Side-chain edits in a helical minibinder modelled against a Bacteroidota arsenate reductase

The starting design was a 66-residue minibinder that laid two helices against its target, a glutaredoxin-type arsenate reductase from Bacteroidota. All structures were computed, and every statement about binding is a prediction drawn from a modelled interface, not a measurement.

Target sequence: MITIYHNPRCSKSREAIKFLDEKKVPYKIVEYLKQTPDKNALKTLLNKLHCKPIDVVRKNEELFKTHFKNKNFTDEEWIDIIVQHPILLERPIVEKNYKALIARPTEKIVELL

Starting binder sequence: NEIEDLEKLIKGAEEKIYTHIEEFIKEAKKGSSKKKLKKILKNIKDWISILVKDINDYIKAVLAAQ

The two are predicted to dock like this:
């Protein structure tokens, strides 16, 4: 079962949904701004992504630039920050079983199929 | 395959556990607060829980492949 961490206001996130629909792949949507992954769910997701928390932080967000840029946070502190401010989470993230990826570009989704 | 994917997850969780144990020892030597040490310990426990789940899934995958 594929899970997509989705923001409907993000064009790339909508593109990923369209890609999955065109491939006729069953999937579940998590709107992470409404149903934010808790700390351990995010840790598990990051482990599947094989990346550090800072690597999934959207650095173009005004919130990042004004409050978090140029500060030396630990990985655990970044995880706490993302849970508290889910707008900072890069999207879309697509997860299947024990693998995950950031679908940028959208075609990366084929790596999970 | 799932077995290889799970091996990567197990190694990832192990690395996090070792990193946090090193952090705990360093902060304890510095005389850090009990509250800070408890937070690091909670992070260690959380990653151990993740590791145990991954190991259980790994065992299931290996047995299913026999």
């Amino acid at each position: 079962m594929i899970t997509i961490y989705h923001n409907p206001r993000c064009s790339k996130s909508r593109e990923a949904i369209k890609f999955l629909d065109e491939k006729k792949v069953p999937y579940k949507i998590v709107e992470y701004l409404k149903q934010t992954p808790d700390k351990n769910a995010l840790k598990t997701l990051l482990n599947k992504l094989h990346c550090k928390p800072i690597d999934v932080v959207r650095k173009n967000e005004e919130l990042f630039k004004t409050h978090f840029k140029n500060k030396n946070f630990t990985d655990e502190e970044w995880i706490d920050i993302i849970v508290q401010h889910p707008i900072l989470l890069e999207r879309p993230i697509v997860e299947k079983n024990y693998k995950a990826l950031i679908a940028r570009p959208t075609e990366k989704i084929v790596e999970l199929l | 395959n799932e077995i290889e994917d799970l091996e990567k997850l197990i190694k990832g969780a192990e690395e996090k556990i070792y990193t946090h144990i090193e952090e705990f020892i360093k902060e304890a030597k510095k005389g850090s607060s009990k509250k800070k040490l408890k937070k690091i310990l909670k992070n260690i426990k959380d990653w151990i829980s993740i590791l145990v789940k991954d190991i259980n899934d790994y065992i299931k995958a290996v047995l299913a492949a026999q």

Residues belong to the binder unless marked as the target's. The early part of helix 1 lay against target Asn47 and Lys48, in a helix, and against target Tyr98 and Lys99, where a loop meets a strand. Farther along, His20 reached target Glu76 on another helix. Helix 2 ran from target Glu76 and Asp80 past target Asn40, Lys43 and Asn47 to target Tyr98. Each round was compared with the baseline, the best design up to that point.

Round 1. Asp5Phe/Leu9Val changed two helix 1 residues. Asp5 had rested on target Lys99, while Leu9 had touched target Asn47, Lys48 and Tyr98 and formed a backbone hydrogen bond with target Asn47. Due to the pair, the predicted interaction was severely undermined. No reliable bound arrangement emerged. A shorter, branched valine may not span the surface that leucine covered, and phenylalanine removed a negative charge beside a lysine, but the two effects could not be separated.

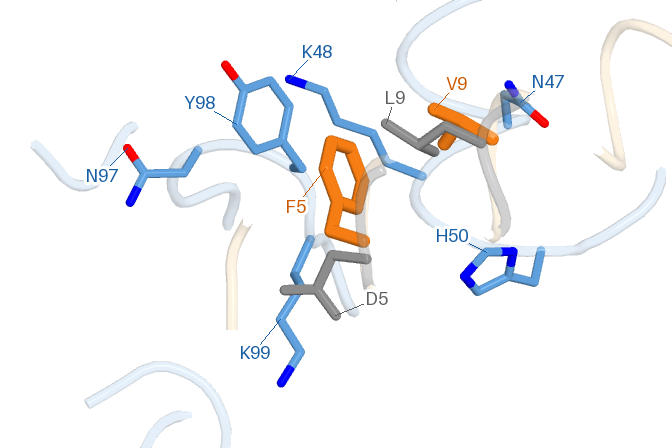
Asp5Phe/Leu9Val overlaid on the baseline pose near target Asn47, Lys48, Tyr98 and Lys99, with old side chains gray, new ones orange and target residues blue. Only one of the repeated predictions is pictured each time, with dashes for its possible hydrogen bonds; the discussion ignores those that don't recur across predictions.

Round 2. Leu6Val shortened a helix 1 side chain that lay against target Tyr98. Given this edit, the binder was predicted to bind worse. Val6 still touched the ring, but Asp57 on helix 2 lost its hydrogen bond to the same tyrosine. Leucine may have helped hold the ring where the other helix could engage it.

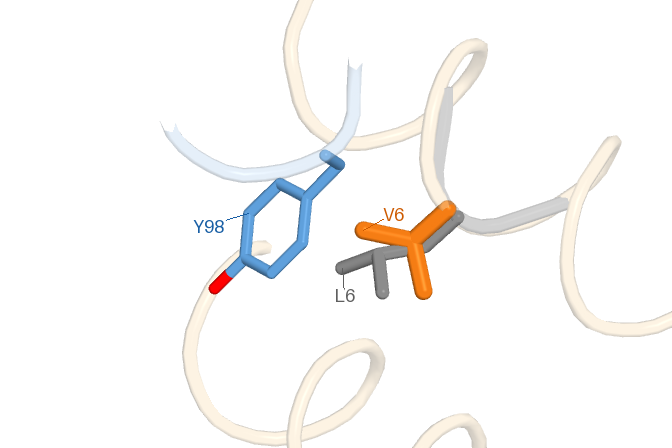
Leu6Val beside target Tyr98.

Round 3. Asp46Glu/Trp47Lys/Asp57Lys altered helix 2. Asp46 had touched target Asn40 and formed a salt bridge with target Lys43. Trp47 had covered target Lys43 and Asn47 and hydrogen-bonded to target Glu76, and Asp57 had bonded to target Tyr98. With these edits introduced, the computed verdict for binding was heavy impairment. The model could not place the binder with confidence. Trading an indole for a positive charge beside target Lys43 was one plausible cause among three simultaneous changes.

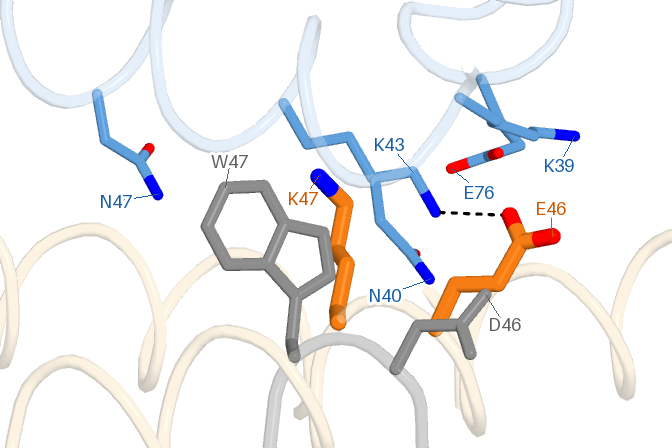
Asp46Glu and Trp47Lys near target Asn40, Lys43, Asn47 and Glu76.

Round 4. Here Glu2Asp was examined, at the start of helix 1, where the glutamate touched target Tyr98. Predicted binding was enhanced, and the variant became the baseline. Asp2 kept the same contact, so the interface offered no clear explanation. Aspartate often suits the first turn of a helix and is less flexible than glutamate, either of which may have helped.

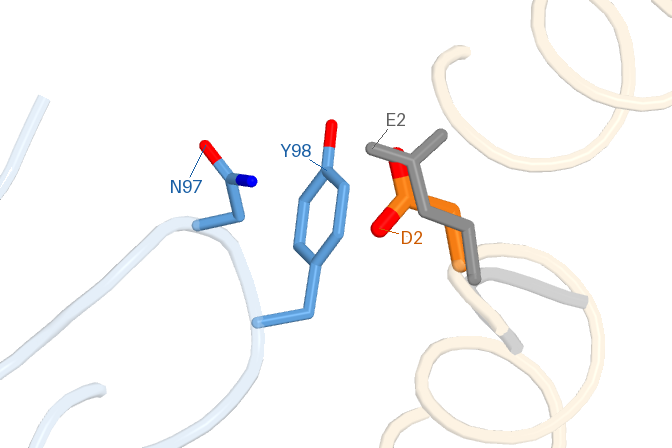
Glu2Asp near target Asn97 and Tyr98.

Round 5. Trp47Tyr exchanged the helix 2 indole, which covered target Lys43 and Asn47 and bonded to target Glu76, for a smaller ring. Due to this edit, the modelled interaction was weakened. Tyr47 touched target Lys43 and Glu76 and retained the hydrogen bond, and Asp46 moved against target Lys43, but the ring no longer reached target Asn47. The hydrogen bond alone was evidently insufficient, and the broader face of tryptophan probably filled the site better.

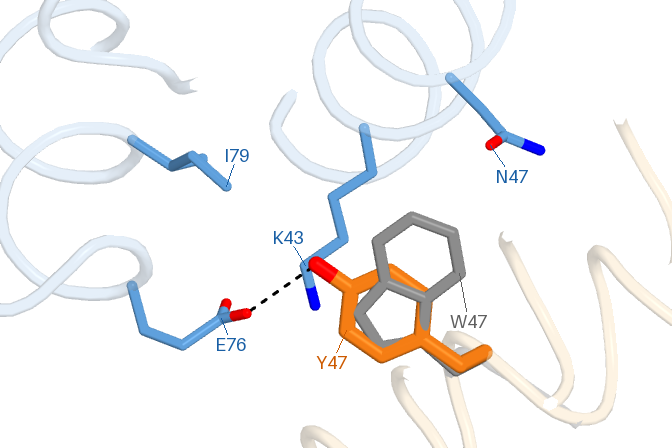
Trp47Tyr among target Lys43, Asn47, Glu76 and Ile79.

Round 6. Asn43His/Ile50Gly replaced helix 2 residues that rested on target Glu76 and Lys43, respectively. The binder carrying both was expected to bind far worse. No dependable complex was obtained. Glycine removes the nonpolar surface that lay along the lysine and tends to loosen helices, making it the likelier cause, although histidine was not tested alone.

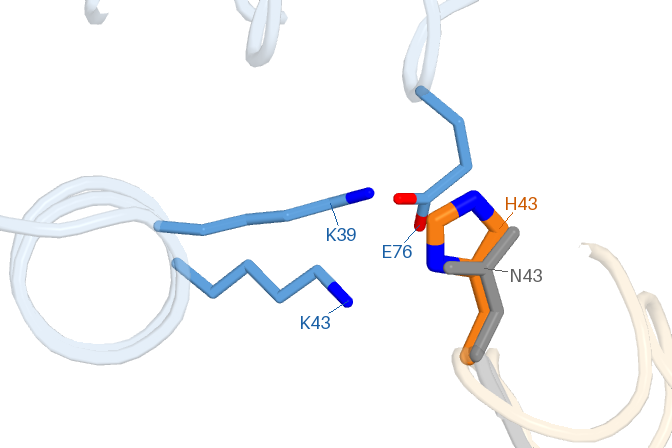
Asn43His overlaid on the baseline pose near target Lys39, Lys43 and Glu76.

Round 7. Lys42Ser/Ala61Asn changed two helix 2 residues that had no lasting contact with the target. The predicted verdict for binding was improvement, and both edits were carried forward. Ser42 remained clear of the target, Asn61 grazed target Tyr98, and Asp5 came to rest on that tyrosine. The binder's Lys39 also drew near the target's Lys39, a pairing of like charges. Removing a positive charge near a lysine-rich surface may have helped, as may the closer surround of the tyrosine, but neither edit was isolated.

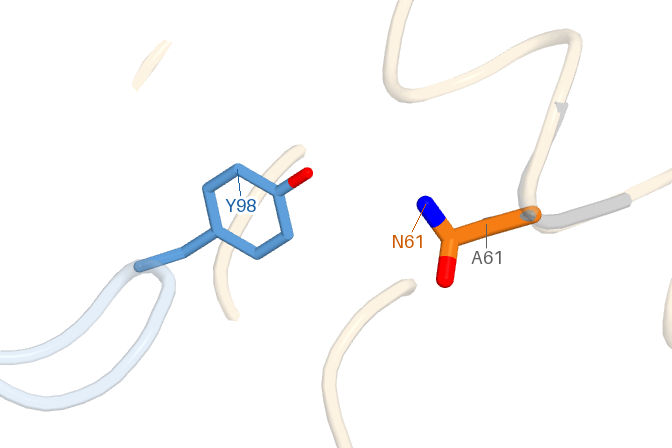
Ala61Asn beside target Tyr98.

Round 8. Here Leu41Arg/Asn43Tyr/Asp54Leu was examined, all in helix 2. Leu41 had lain away from the target, Asn43 had touched target Glu76, and Asp54 had only brushed target Asn47. Computed binding was enhanced, and this variant became the baseline. Each new residue engaged the target much as its predecessor had, while Ile50 gained contact with target Asn40. The binder's Lys39 left both target Lys39 and its salt bridge with target Asp80, and Asp5 left target Tyr98. A broader ring against target Glu76 and relief of the lysine pairing were plausible contributors, though the gain belonged to the three edits together.

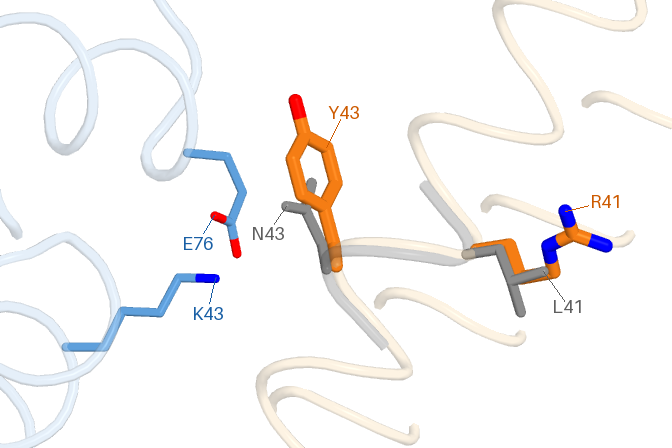
Asn43Tyr and Leu41Arg, shown with target Lys43 and Glu76.

Round 9. Asp5Ser/Ala13Gln/Tyr43Leu replaced residues that had rested on target Lys99, grazed target Asn47 and lain against target Glu76, respectively. Due to these edits, the predicted interaction was greatly undermined. Ser5 only skimmed target Tyr98 and Lys99, and Leu43 still touched target Glu76. Gln13 formed a hydrogen bond to target Asn47, while the backbone bond from Leu9 to that residue disappeared. Glutamine may therefore have displaced an existing bond instead of adding one, alongside the loss of an acid and an aromatic ring.

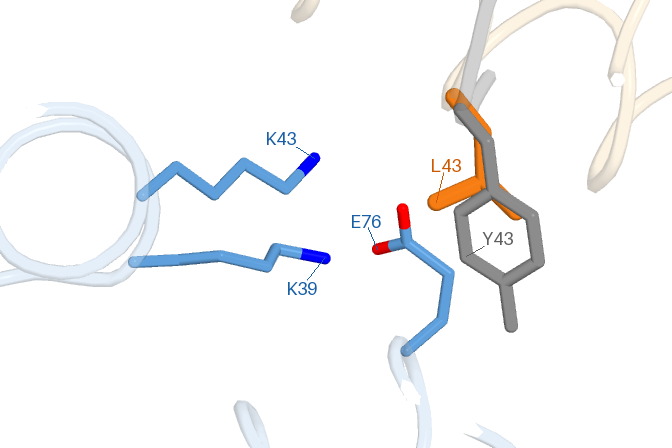
Tyr43Leu near target Lys39, Lys43 and Glu76.

Round 10. Asp2Pro/Ala13Tyr/Asp46Asn altered the residue touching target Tyr98, the small side chain near target Asn47 and the salt-bridge partner of target Lys43. Given these edits, the binder was predicted to bind much worse. Its position on the target became uncertain. Asparagine resembles aspartate in shape but lacks the charge for a salt bridge, and tyrosine may have crowded the space that alanine occupied.

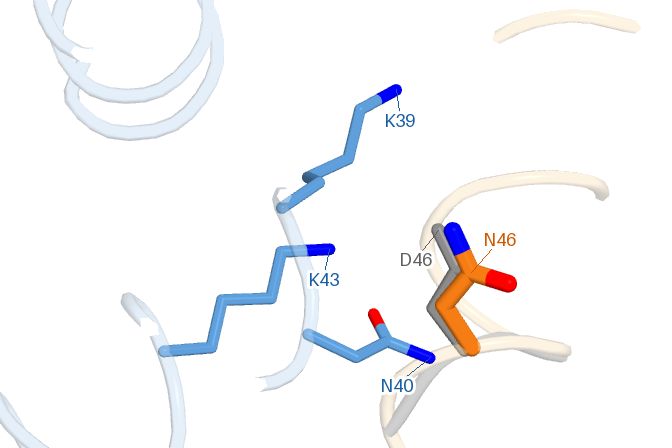
Asp46Asn overlaid on the baseline pose near target Lys39, Asn40 and Lys43.

Round 11. Asp2Lys/Leu9Asp changed helix 1, where both residues had touched target Tyr98 and Leu9 had also engaged target Asn47 and Lys48. The modelled verdict for binding was severe impairment. The binder adopted a different pose, with Lys2 free of the target and Asp9 touching target Pro105 and forming a salt bridge with target Lys12. A carboxylate probably could not replace leucine in the original site, and the new ion pair did not compensate.

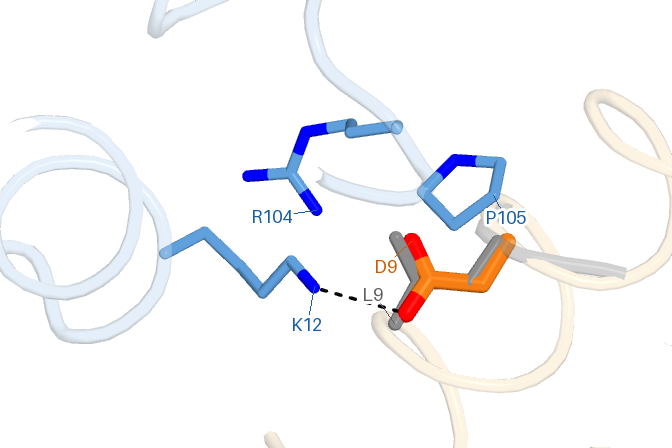
Leu9Asp near target Lys12, Arg104 and Pro105, with the earlier binder overlaid on the new pose.

Round 12. Here Lys39Arg/Asp46Asn/Asp57Lys was examined. The binder's Lys39 by then had no stable target contact, whereas Asp46 paired with target Lys43 and Asp57 bonded to target Tyr98. Predicted binding was sharply diminished. The model settled on no trustworthy placement. Losing two acids at once probably removed polar anchors at separate points of helix 2 and made it more positive opposite a lysine-rich surface.

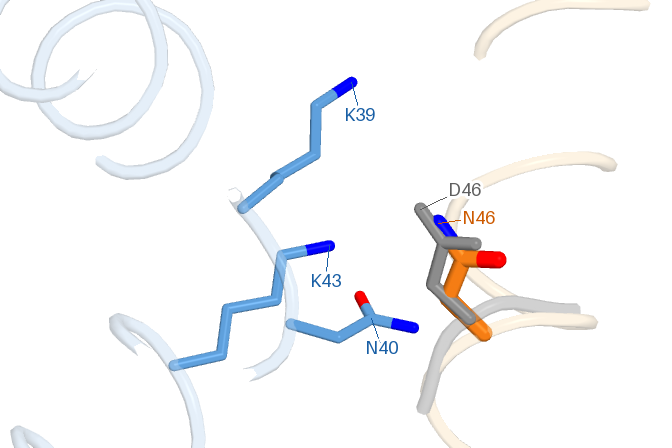
Asp46Asn overlaid on the baseline pose beside target Lys39, Asn40 and Lys43.

Round 13. Asp2Phe/Trp47Lys replaced the aspartate on target Tyr98 and the tryptophan that covered target Lys43 and bonded to target Glu76. Due to the pair, the computed interaction was badly undermined. No convincing complex formed. As in round 3, lysine might in principle have paired with target Glu76, but it lacked the flat indole surface and brought a like charge toward target Lys43. The share of Phe2 remained unknown.

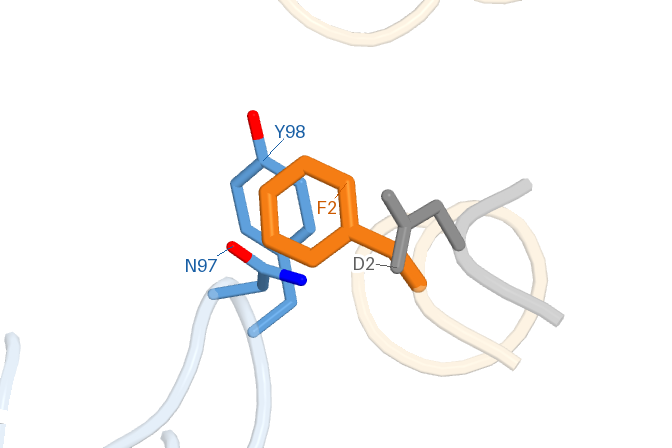
Asp2Phe overlaid on the baseline pose near target Asn97 and Tyr98.

Round 14. Leu6Pro changed the helix 1 leucine lying against target Tyr98. With this edit, the binder was expected to bind far worse. Pro6 still touched the tyrosine and Asn61 gained a hydrogen bond to it, but Asp2 and Asp57 both lost hold of it. Proline probably distorted the helix. As with valine, a shorter side chain here coincided with loss of the Asp57 bond, suggesting that leucine organized this part of the interface.

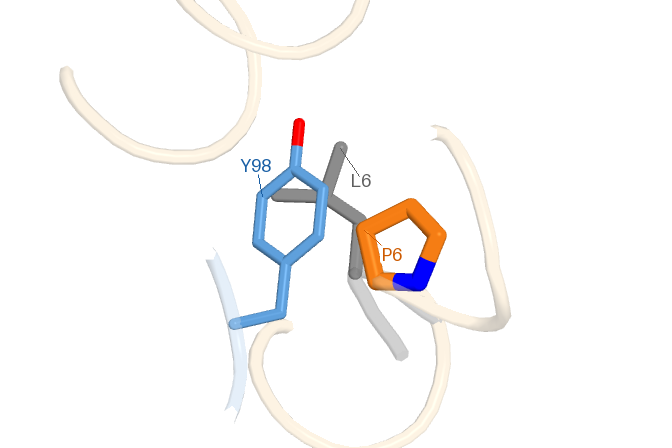
Leu6Pro beside target Tyr98.

Round 15. Asp2Glu/Tyr43Asn/Ile50Glu restored two starting residues, which touched target Tyr98 and Glu76, and replaced the isoleucine resting on target Asn40 and Lys43. The predicted verdict for binding was a large impairment. Glu2 added a hydrogen bond to target Asn97, and Asn43 bonded to target Lys43 and Glu76, but Glu50 only grazed target Thr44. Trp47 touched target Asn47 and lost its bond to target Glu76, and the two Lys39 side chains approached again. The new polar contacts apparently could not offset lost nonpolar packing and the reversal of edits from two favorable rounds.

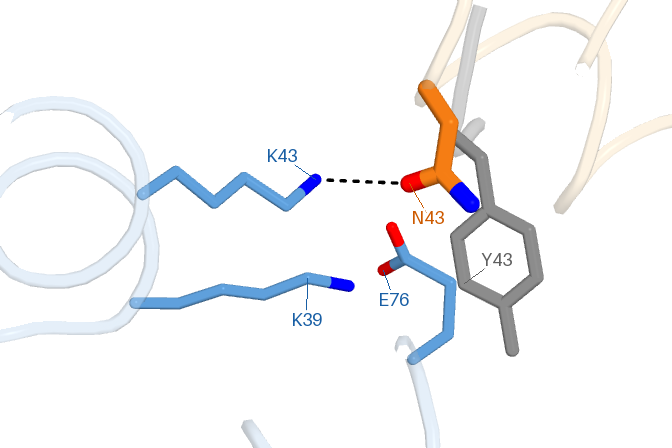
Tyr43Asn near target Lys39, Lys43 and Glu76.

Round 16. Here Leu54Asp/Asp57Ser was examined, at helix 2 positions that brushed target Asn47 and bonded to target Tyr98, respectively. Modelled binding was greatly diminished. The binder shifted to another pose, in which neither new residue held the target. Because earlier designs had kept the original pose with Asp54, the loss of Asp57 was the more likely reason for the shift.

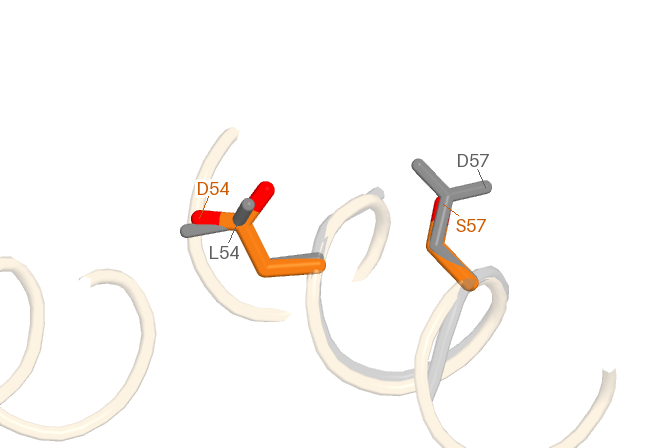
Leu54Asp/Asp57Ser with the earlier binder overlaid on the new pose and no target residue near enough to be drawn.

Round 17. His20Lys replaced the helix 1 imidazole that lay against target Glu76 and hydrogen-bonded to it. Due to this edit alone, the predicted interaction was strongly undermined. Lys20 made no lasting target contact despite its complementary charge, and Trp47 lost its own bond to target Glu76 while touching target Asn47. The compact histidine ring probably held the glutamate in position for tryptophan, which a long, flexible lysine could not do.

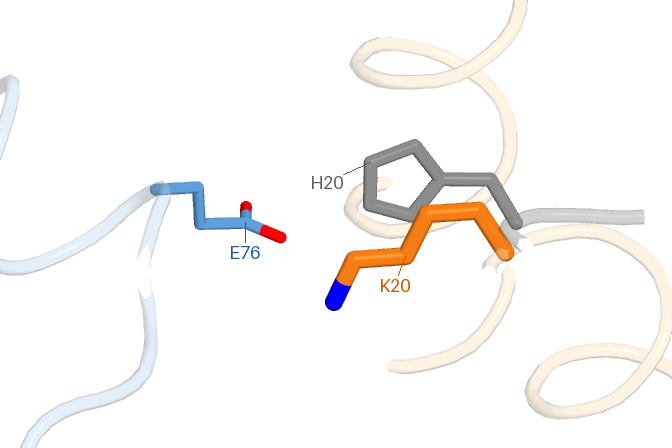
His20Lys beside target Glu76.

Round 18. Asp46Pro/Ile50Leu changed two helix 2 residues that both engaged target Asn40 and Lys43, the first through a salt bridge to the lysine. Given both edits, the binder was predicted to bind much worse. The model found no secure position for it. Proline removed the charge and probably disrupted the middle of the helix, so the milder leucine substitution could not be judged.

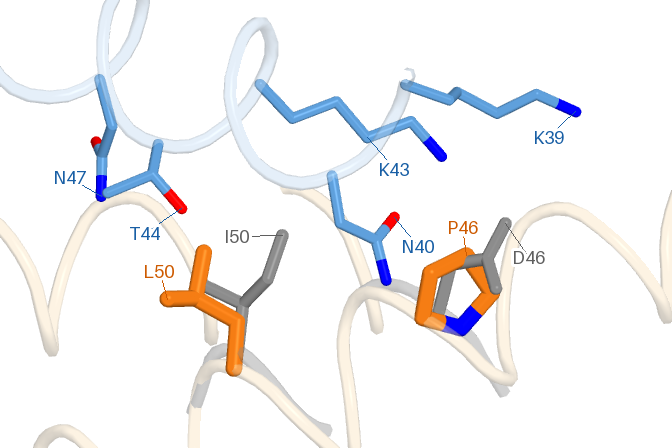
Asp46Pro/Ile50Leu overlaid on the baseline pose near target Asn40, Lys43, Thr44 and Asn47.

The best design overall came from round 8 and carried Glu2Asp/Leu41Arg/Lys42Ser/Asn43Tyr/Asp54Leu/Ala61Asn. It was predicted to bind far better than the starting design, with a confidently modelled interface.

Final binder sequence: NDIEDLEKLIKGAEEKIYTHIEEFIKEAKKGSSKKKLKKIRSYIKDWISILVKLINDYIKNVLAAQ

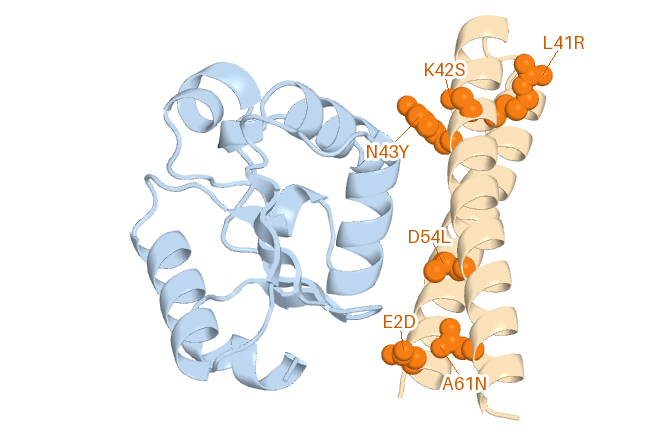
The final complex, with the target pale blue, the binder pale orange and side chains differing from the start as orange spheres.

The predictions favored a binder that held three neighboring sites. Around target Tyr98, they favored a short acid at position 2, leucine at position 6 and the hydrogen-bonding Asp57, with Leu9 bridging to target Asn47 and Lys48 and Asp5 beside target Lys99. At target Asn40 and Lys43, they favored a negative charge at position 46 and a nonpolar side chain at position 50. At target Glu76, they favored the hydrogen-bonding rings of His20 and Trp47, with Tyr43 alongside. Single edits supported positions 2, 6, 20 and 47, whereas the other preferences were inferred from combined edits.

The predictions disfavored proline or glycine within the contacting helices, smaller side chains at positions 6 and 47, lysine in place of the rings or acids, and polar residues that traded away packing for a new hydrogen bond or salt bridge. They favored keeping the central contacts intact and refining the positions around them.